Substitutions in a minibinder against a HindI endonuclease subunit-like protein

The target was the Type I restriction enzyme HindI endonuclease subunit-like C-terminal domain-containing protein.

Target sequence: MRQASERGEALGLSDDEVAFYDALETNDSAVKVLGDEALRAIARELVATVRANVTIDWTVRENVRAQLRVLVKRILRKHGYPPDKQEKATRTVLEQAEMLSEQWAAA

Starting binder sequence: SRRRLFRIFLRLRRAQVRLLRRRLEDDDDADDKVQAFLRGQRDVYRALRRETDDEEEIVEIQARELRRHMRDIGIDTEGDEEEFAAAMRAALAQ

The two are predicted to dock like this:
């Protein structure tokens, strides 16, 4: 019997990237406008950007939170994320970043 | 470990969102309602991290959380308990 690798493809995303991808995908209008590949690209850039810009206690540092909000919104705008969804998606992305940074700080 | 718990949580959350979207299929506000569910899940994750790393307990908690959320927004979940838990176990088997 021949075994085919039909859909063994993972999304190609780490768990960190999945956290952002899932948050972005929840806006069904964004999935329809951008498609899966673009949402994956956004998620990868979000992980890279958050990782580059957070410190251990960033969630209580207002200047760092404000900087991340600007960077996240810029990433969404750059990739054509629907403008009417950008503000809520930015808020959700920042909440995912809080969960992720807690994972990165765990030791 | 924390990484294993985080991976389990994300897989279950994806399954929860899929189940929720099926119930909201004709709802004009589905996107907003799913976003509201996601906002609540950060606190659930933090609580899970403190209380358990037992996969079966996590499945039960997350199935209960989804049903609670659905009831809060007016979706009848009576009789869905085993369906939701089964869907979540299936998500972890992948």
């Amino acid at each position: 019997m021949r075994q085919a690798s039909e859909r063994g493809e993972a999304l190609g995303l780490s768990d960190d990237e999945v956290a952002f991808y899932d948050a972005l995908e929840t806006n069904d209008s964004a999935v329809k406008v951008l498609g899966d590949e673009a949402l994956r690209a956004i998620a990868r850039e979000l992980v890279a950007t958050v990782r580059a810009n957070v410190t251990i206690d960033w969630t209580v540092r207002e200047n760092v939170r404000a900087q991340l909000r600007v960077l996240v919104k810029r990433i969404l705008r750059k990739h054509g994320y629907p403008p009417d969804k950008q503000e809520k998606a930015t808020r959700t992305v920042l909440e995912q970043a809080e969960m992720l940074s807690e994972q990165w700080a765990a030791a | 470990s924390r990484r294993r718990l985080f991976r389990i949580f994300l897989r279950l959350r994806r399954a929860q969102v899929r189940l929720l979207r099926r119930r909201l299929e004709d709802d004009d506000d589905a996107d907003d309602k799913v976003q509201a569910f996601l906002r609540g899940q950060r606190d659930v994750y933090r609580a899970l991290r403190r209380e358990t790393d037992d996969e079966e307990e996590i499945v039960e908690i997350q199935a209960r959380e989804l049903r609670r959320h659905m009831r809060d927004i007016g979706i009848d979940t009576e009789g869905d308990e085993e369906e939701f838990a089964a869907a979540m176990r299936a998500a972890l088997a992948q």

All structures were computed rather than measured, so every effect on binding is a prediction.

1. The interaction made by the Arg39Ile variant was predicted to gain strength over the starting design. In binder helix 2, Arg39 had lain against target Glu95 but close to the like charge of target Arg91. Isoleucine packed against both, probably relieving repulsion while preserving contact. This variant became the template for further substitutions.

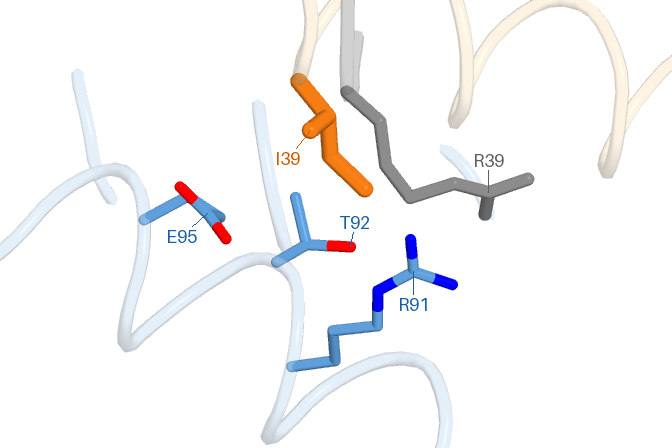
Arg39Ile with target Arg91, Thr92 and Glu95, showing the old side chain in gray, the new in orange and target residues in blue. Dashes in these pictures mark polar contacts in a single prediction; the text goes by what most predictions agree on, which may be fewer bonds.

2. Carrying Leu38Tyr, the binder formed a modelled interaction that roughly matched the template's. Leu38 had touched target Ala23, whereas tyrosine also reached Asp22, Thr26 and Thr92 and hydrogen-bonded to the Asp22 backbone. Binder Arg13 and Arg14 lost contacts with that aspartate, possibly cancelling the gain. The template was unchanged.

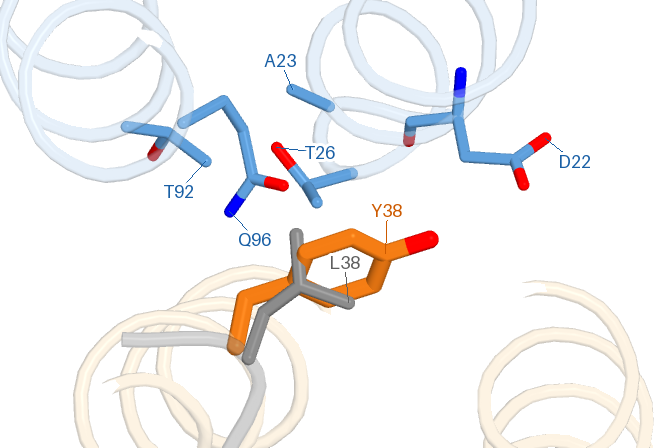
Leu38Tyr with target Asp22, Ala23, Thr26 and Thr92.

3. Judged against the template, the Ala36Glu variant's predicted hold on the target was far looser. Ala36, in helix 2, had no stable partner, and glutamate added a salt bridge to target Lys88. However, binder Phe6 and Leu10 left target Asp15, and binder Arg13 lost its bridge to target Asp22. These helix 1 losses may have outweighed the new pairing.

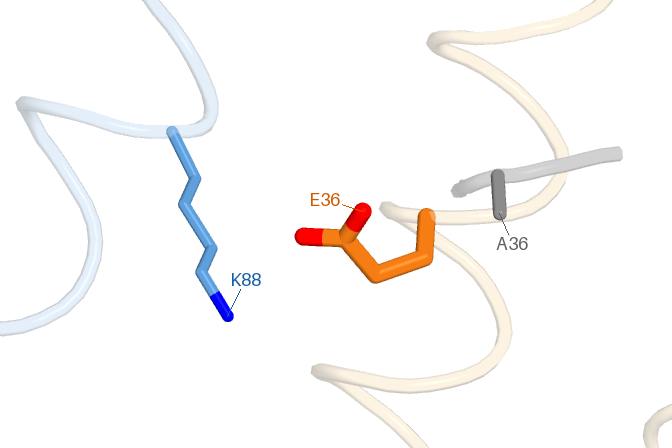
Ala36Glu with target Lys88.

4. Ile39Tyr/Gln94His greatly weakened predicted binding. Tyrosine kept contact with target Arg91 but exchanged Glu95 for Lys88, while the binder's terminal residue lost a marginal contact with target Glu6. Helix 1 again lost packing on target Asp15. The ring may have fitted poorly at position 39, although neither substitution was tested alone.

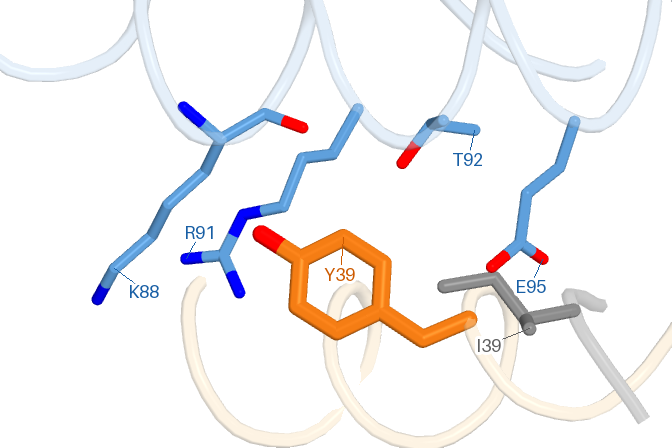
Ile39Tyr with target Lys88, Arg91 and Glu95.

5. The Arg49Tyr variant, built from the template, was predicted to be the weaker binder. Arg49, in helix 2, had formed a salt bridge with target Glu102, whereas tyrosine found no lasting contact. A long, positive side chain appeared better suited to this acidic part of the target.

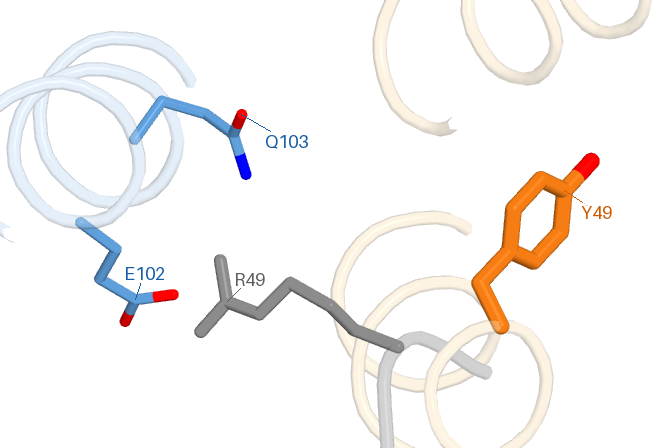
Arg49Tyr with target Glu102 and Gln103.

6. The interaction made by the Arg46Tyr variant was predicted to lose much strength against the template. Arg46, one helical turn from Arg49, had also paired with target Glu102, despite lying near target Arg61. Tyrosine packed against the glutamate and hydrogen-bonded to it, but these neutral contacts apparently could not replace the charge pair.

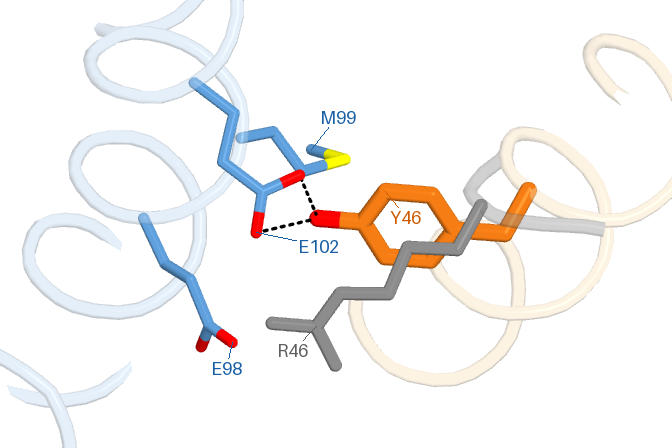
Arg46Tyr with target Glu98, Met99 and Glu102.

7. Carrying Arg13His/Gln35Thr, the binder formed a computed interaction far weaker than the template's. Arg13 had linked helix 1 to target Asp22 and Gln96, and Gln35 had hydrogen-bonded helix 2 to target Thr92 and the Lys88 backbone. The shorter replacements may have failed to span these distances, but the variant could not be placed reliably on the target, and the two effects were not separated.

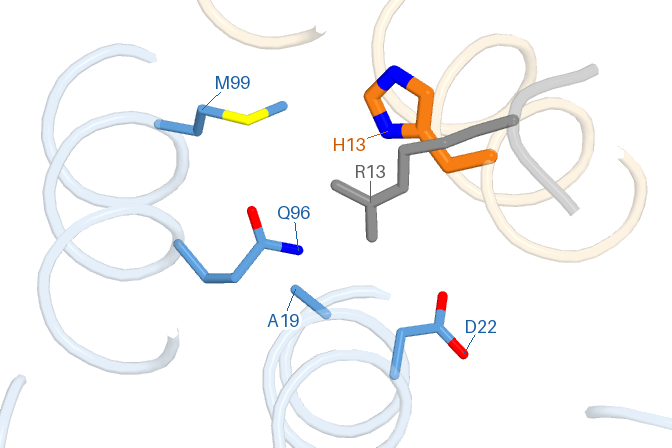
Arg13His with target Ala19, Asp22 and Gln96.

8. Relative to the template, the Arg7Glu variant's modelled hold was much looser. In helix 1, Arg7 had formed a salt bridge with target Asp15. Glutamate stayed against that aspartate, so the likely cause was the replacement of an attraction by repulsion between two carboxylates.

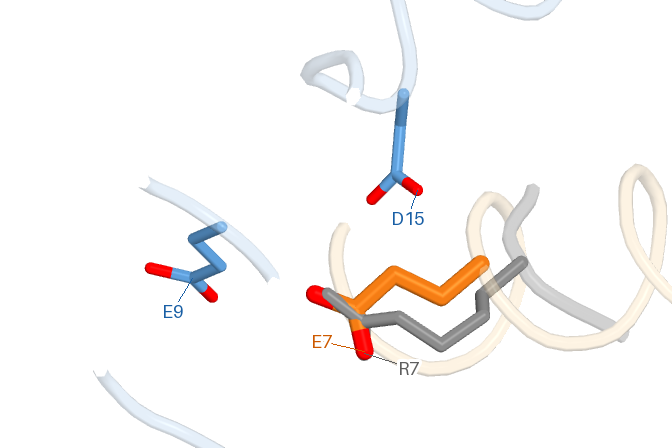
Arg7Glu with target Glu9 and Asp15.

9. Gln35Glu sharply weakened predicted binding. Glutamate retained the hydrogen bond to target Thr92 and gained a salt bridge to Arg91, but lost the bond to the target's Lys88 backbone. Unlike an amide, a carboxylate cannot donate a hydrogen bond to a backbone carbonyl, which may explain why so similar a shape fared so poorly.

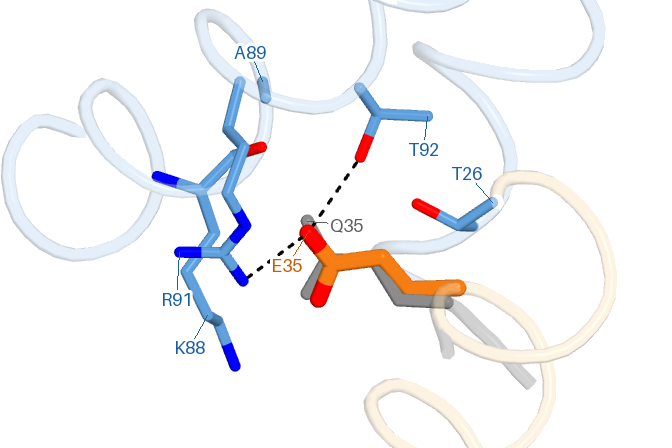
Gln35Glu with target Lys88, Arg91 and Thr92.

10. Derived from the template, the Arg2Thr/Ile39Gln variant was computed to be the weaker binder. At the start of helix 1, threonine kept the contact with target Ala106 but lost a backbone hydrogen bond with Gln103. Binder Gln39 touched target Arg91 but no longer Glu95, and helix 1 lost contacts with target Asp15 and Asp22. Either substitution could have been responsible.

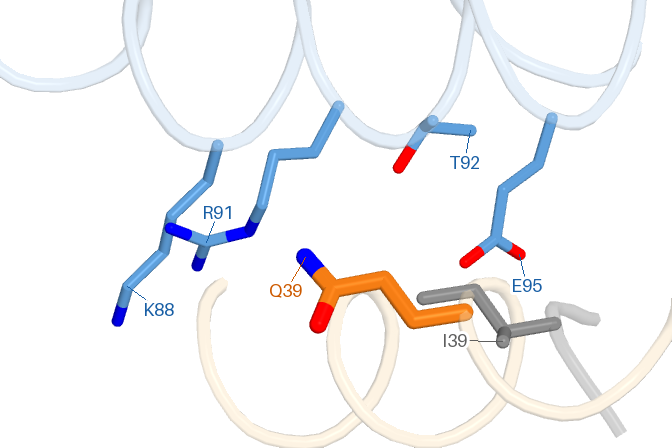
Ile39Gln with target Arg91, Thr92 and Glu95.

11. The interaction made by the Arg42Ile/Tyr45Phe variant gained predicted strength over the template. Binder position 42 gave up salt bridges to target Glu95 and Glu98 and instead packed against Glu95 and Met99. Binder Phe45 remained on target Met99 and replaced the hydrogen bond to Gln103 with packing. Together, these helix 2 substitutions plausibly gave the methionine a more suitable, nonpolar surrounding. Both were carried into the template.

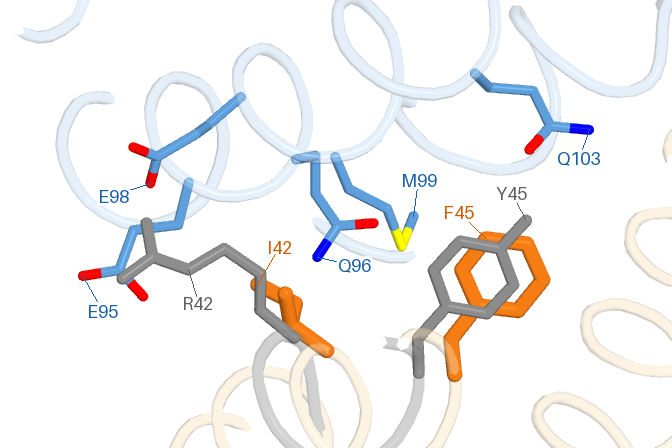
Arg42Ile/Tyr45Phe with target Glu95, Glu98, Met99 and Gln103.

12. With Arg21Leu/Arg46His, the binder was predicted to interact far more weakly than the template. Arg21, in helix 1, had hydrogen-bonded to the backbone of target Thr26, and binder Arg46 had bridged target Glu98 and Glu102. No dependable arrangement of the complex emerged, so the new contacts were unknown. The result agreed with the earlier sensitivity of position 46 but did not isolate it.

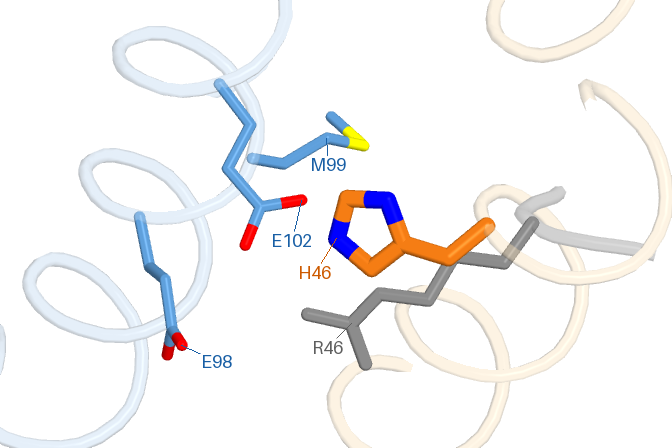
Arg46His with target Glu98, Met99 and Glu102.

13. Judged against the template, the Ile42Ala variant's expected hold was neither appreciably firmer nor looser. Isoleucine had rested on target Glu95 and Met99, which alanine only grazed. Bulk at position 42 therefore seemed to contribute little in this background. The template kept Ile42.

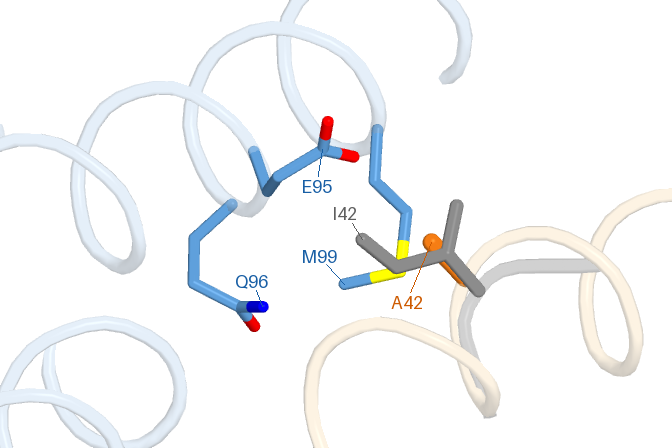
Ile42Ala with target Glu95, Gln96 and Met99.

14. Arg13Lys severely weakened computed binding. Arginine had formed a salt bridge with target Asp22 and a hydrogen bond with Gln96, whereas the lysine variant had no well-defined position on the target. Because charge was conserved, the reach and multiple hydrogen-bond donors of the guanidinium group were probably what mattered.

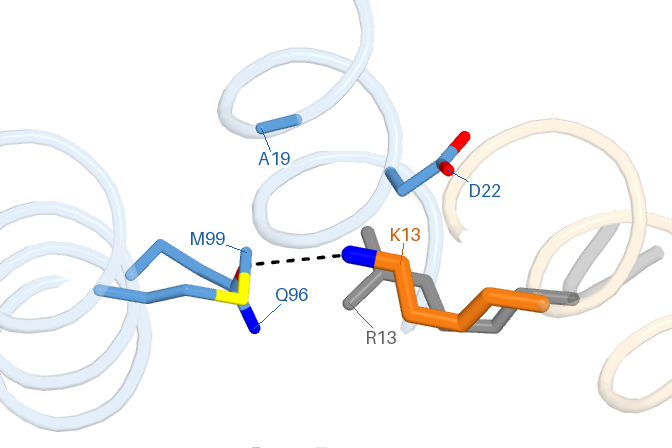
Arg13Lys with target Ala19, Asp22 and Gln96.

15. The Asp26Arg/Leu38Tyr variant, built from the template, was predicted to be the stronger binder. Binder position 26, in a loop, made no persistent contact before or after. Leu38 had touched only target Thr26 in this template; tyrosine lay against target Asp22, Ala23, Thr26 and Thr92 and hydrogen-bonded to Gln96 and the Ala19 backbone. Binder Asp31 gained a salt bridge to target Lys85, while binder Arg13 lost its bridge to target Asp22. Since Leu38Tyr alone had made little difference in variant 2, the gain could have reflected the altered neighbors at positions 42 and 45, the loop's charge reversal, or both. The pair entered the template.

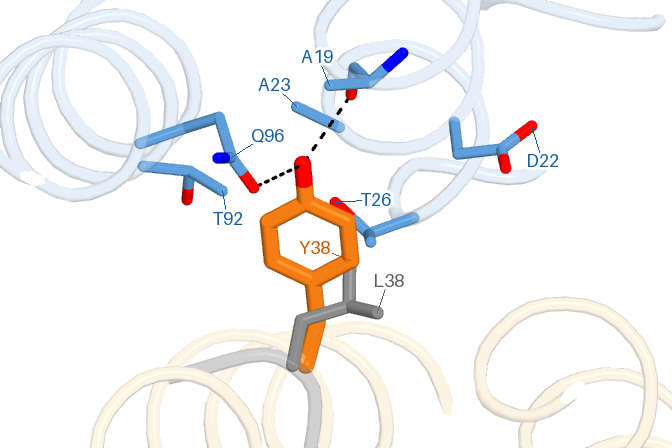
Leu38Tyr with target Ala19, Asp22, Ala23, Thr26, Thr92 and Gln96.

16. The modelled interaction of the Phe45Ser variant lost a great deal of strength against the template. The phenyl ring had packed against target Met99, which serine scarcely reached, and binder Tyr38 lost its hydrogen bond to target Gln96. This suggested a need for a large hydrophobic group beside the methionine.

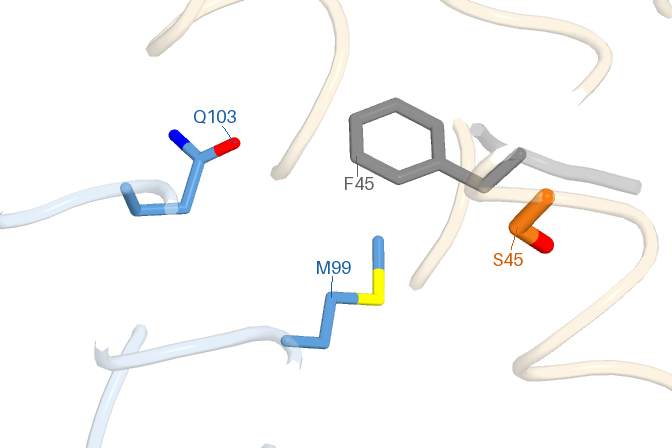
Phe45Ser with target Met99 and Gln103.

17. Carrying Arg7Met, the binder formed a predicted interaction about equal to the template's. Here Arg7 had touched target Asp15 without a salt bridge, and methionine made only glancing contact. Taken with variant 8, this implied that avoiding a negative charge mattered more than supplying a positive one. Arg7 was retained.

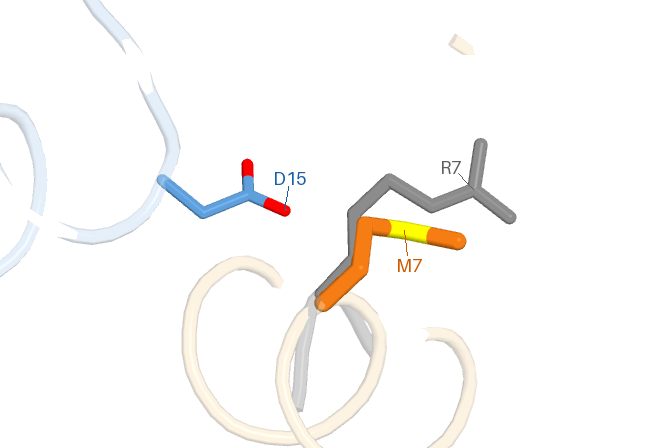
Arg7Met with target Asp15.

18. Compared with the template, the Arg21Tyr variant's computed hold was looser. Tyrosine preserved arginine's hydrogen bond to the backbone of target Thr26 and added packing against target Thr26 and Asp28. These contacts did not account for the decline, and Arg21 was kept.

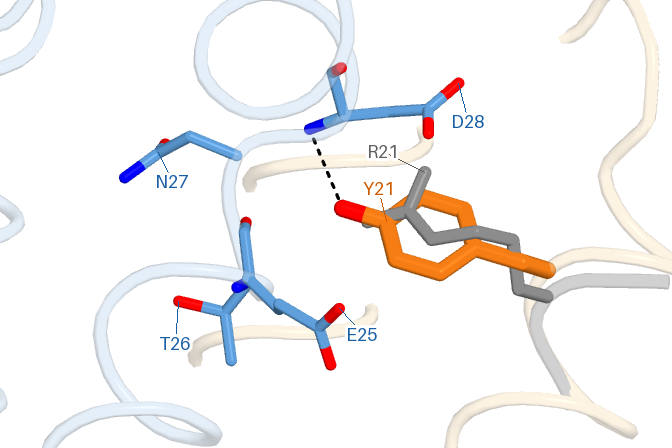
Arg21Tyr with target Glu25, Thr26, Asn27 and Asp28.

The best design overall was variant 15, which carried Asp26Arg/Leu38Tyr/Arg39Ile/Arg42Ile/Tyr45Phe. It was predicted to bind far better than the starting design, with a confidently modelled interface.

Final binder sequence: SRRRLFRIFLRLRRAQVRLLRRRLERDDDADDKVQAFYIGQIDVFRALRRETDDEEEIVEIQARELRRHMRDIGIDTEGDEEEFAAAMRAALAQ

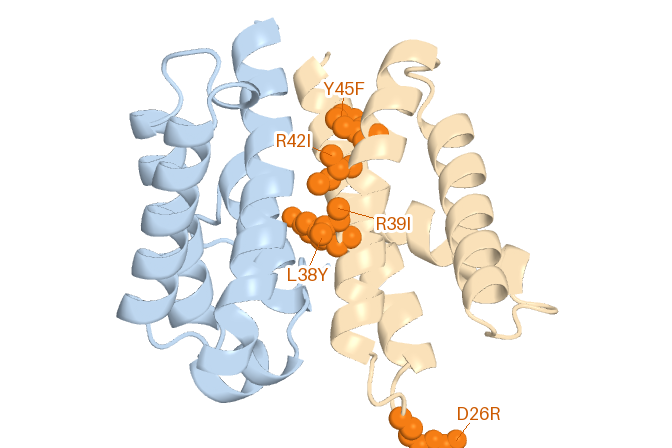
The final complex, with the target in pale blue, the binder in pale orange and side chains differing from the start as orange spheres.

Against this target, the predictions favored uncharged packing residues in the middle of binder helix 2, flanked by specific polar contacts. Isoleucine was preferred at position 39, near target Arg91 and Glu95, and an aromatic ring at 45, against target Met99. Position 42 accepted isoleucine or alanine. Tyrosine at 38 reached target Ala19 and Gln96, although its benefit appeared only alongside other substitutions. Among polar residues, the predictions favored glutamine at 35 for target Thr92 and the Lys88 backbone, arginine at 13 for target Gln96, arginine at 21 for the target's Thr26 backbone, and arginines at 46 and 49 for target Glu102. They disfavored glutamate at binder positions 7, 35 and 36, tyrosine at 21, 46 and 49, serine at 45, and even the conservative lysine at 13.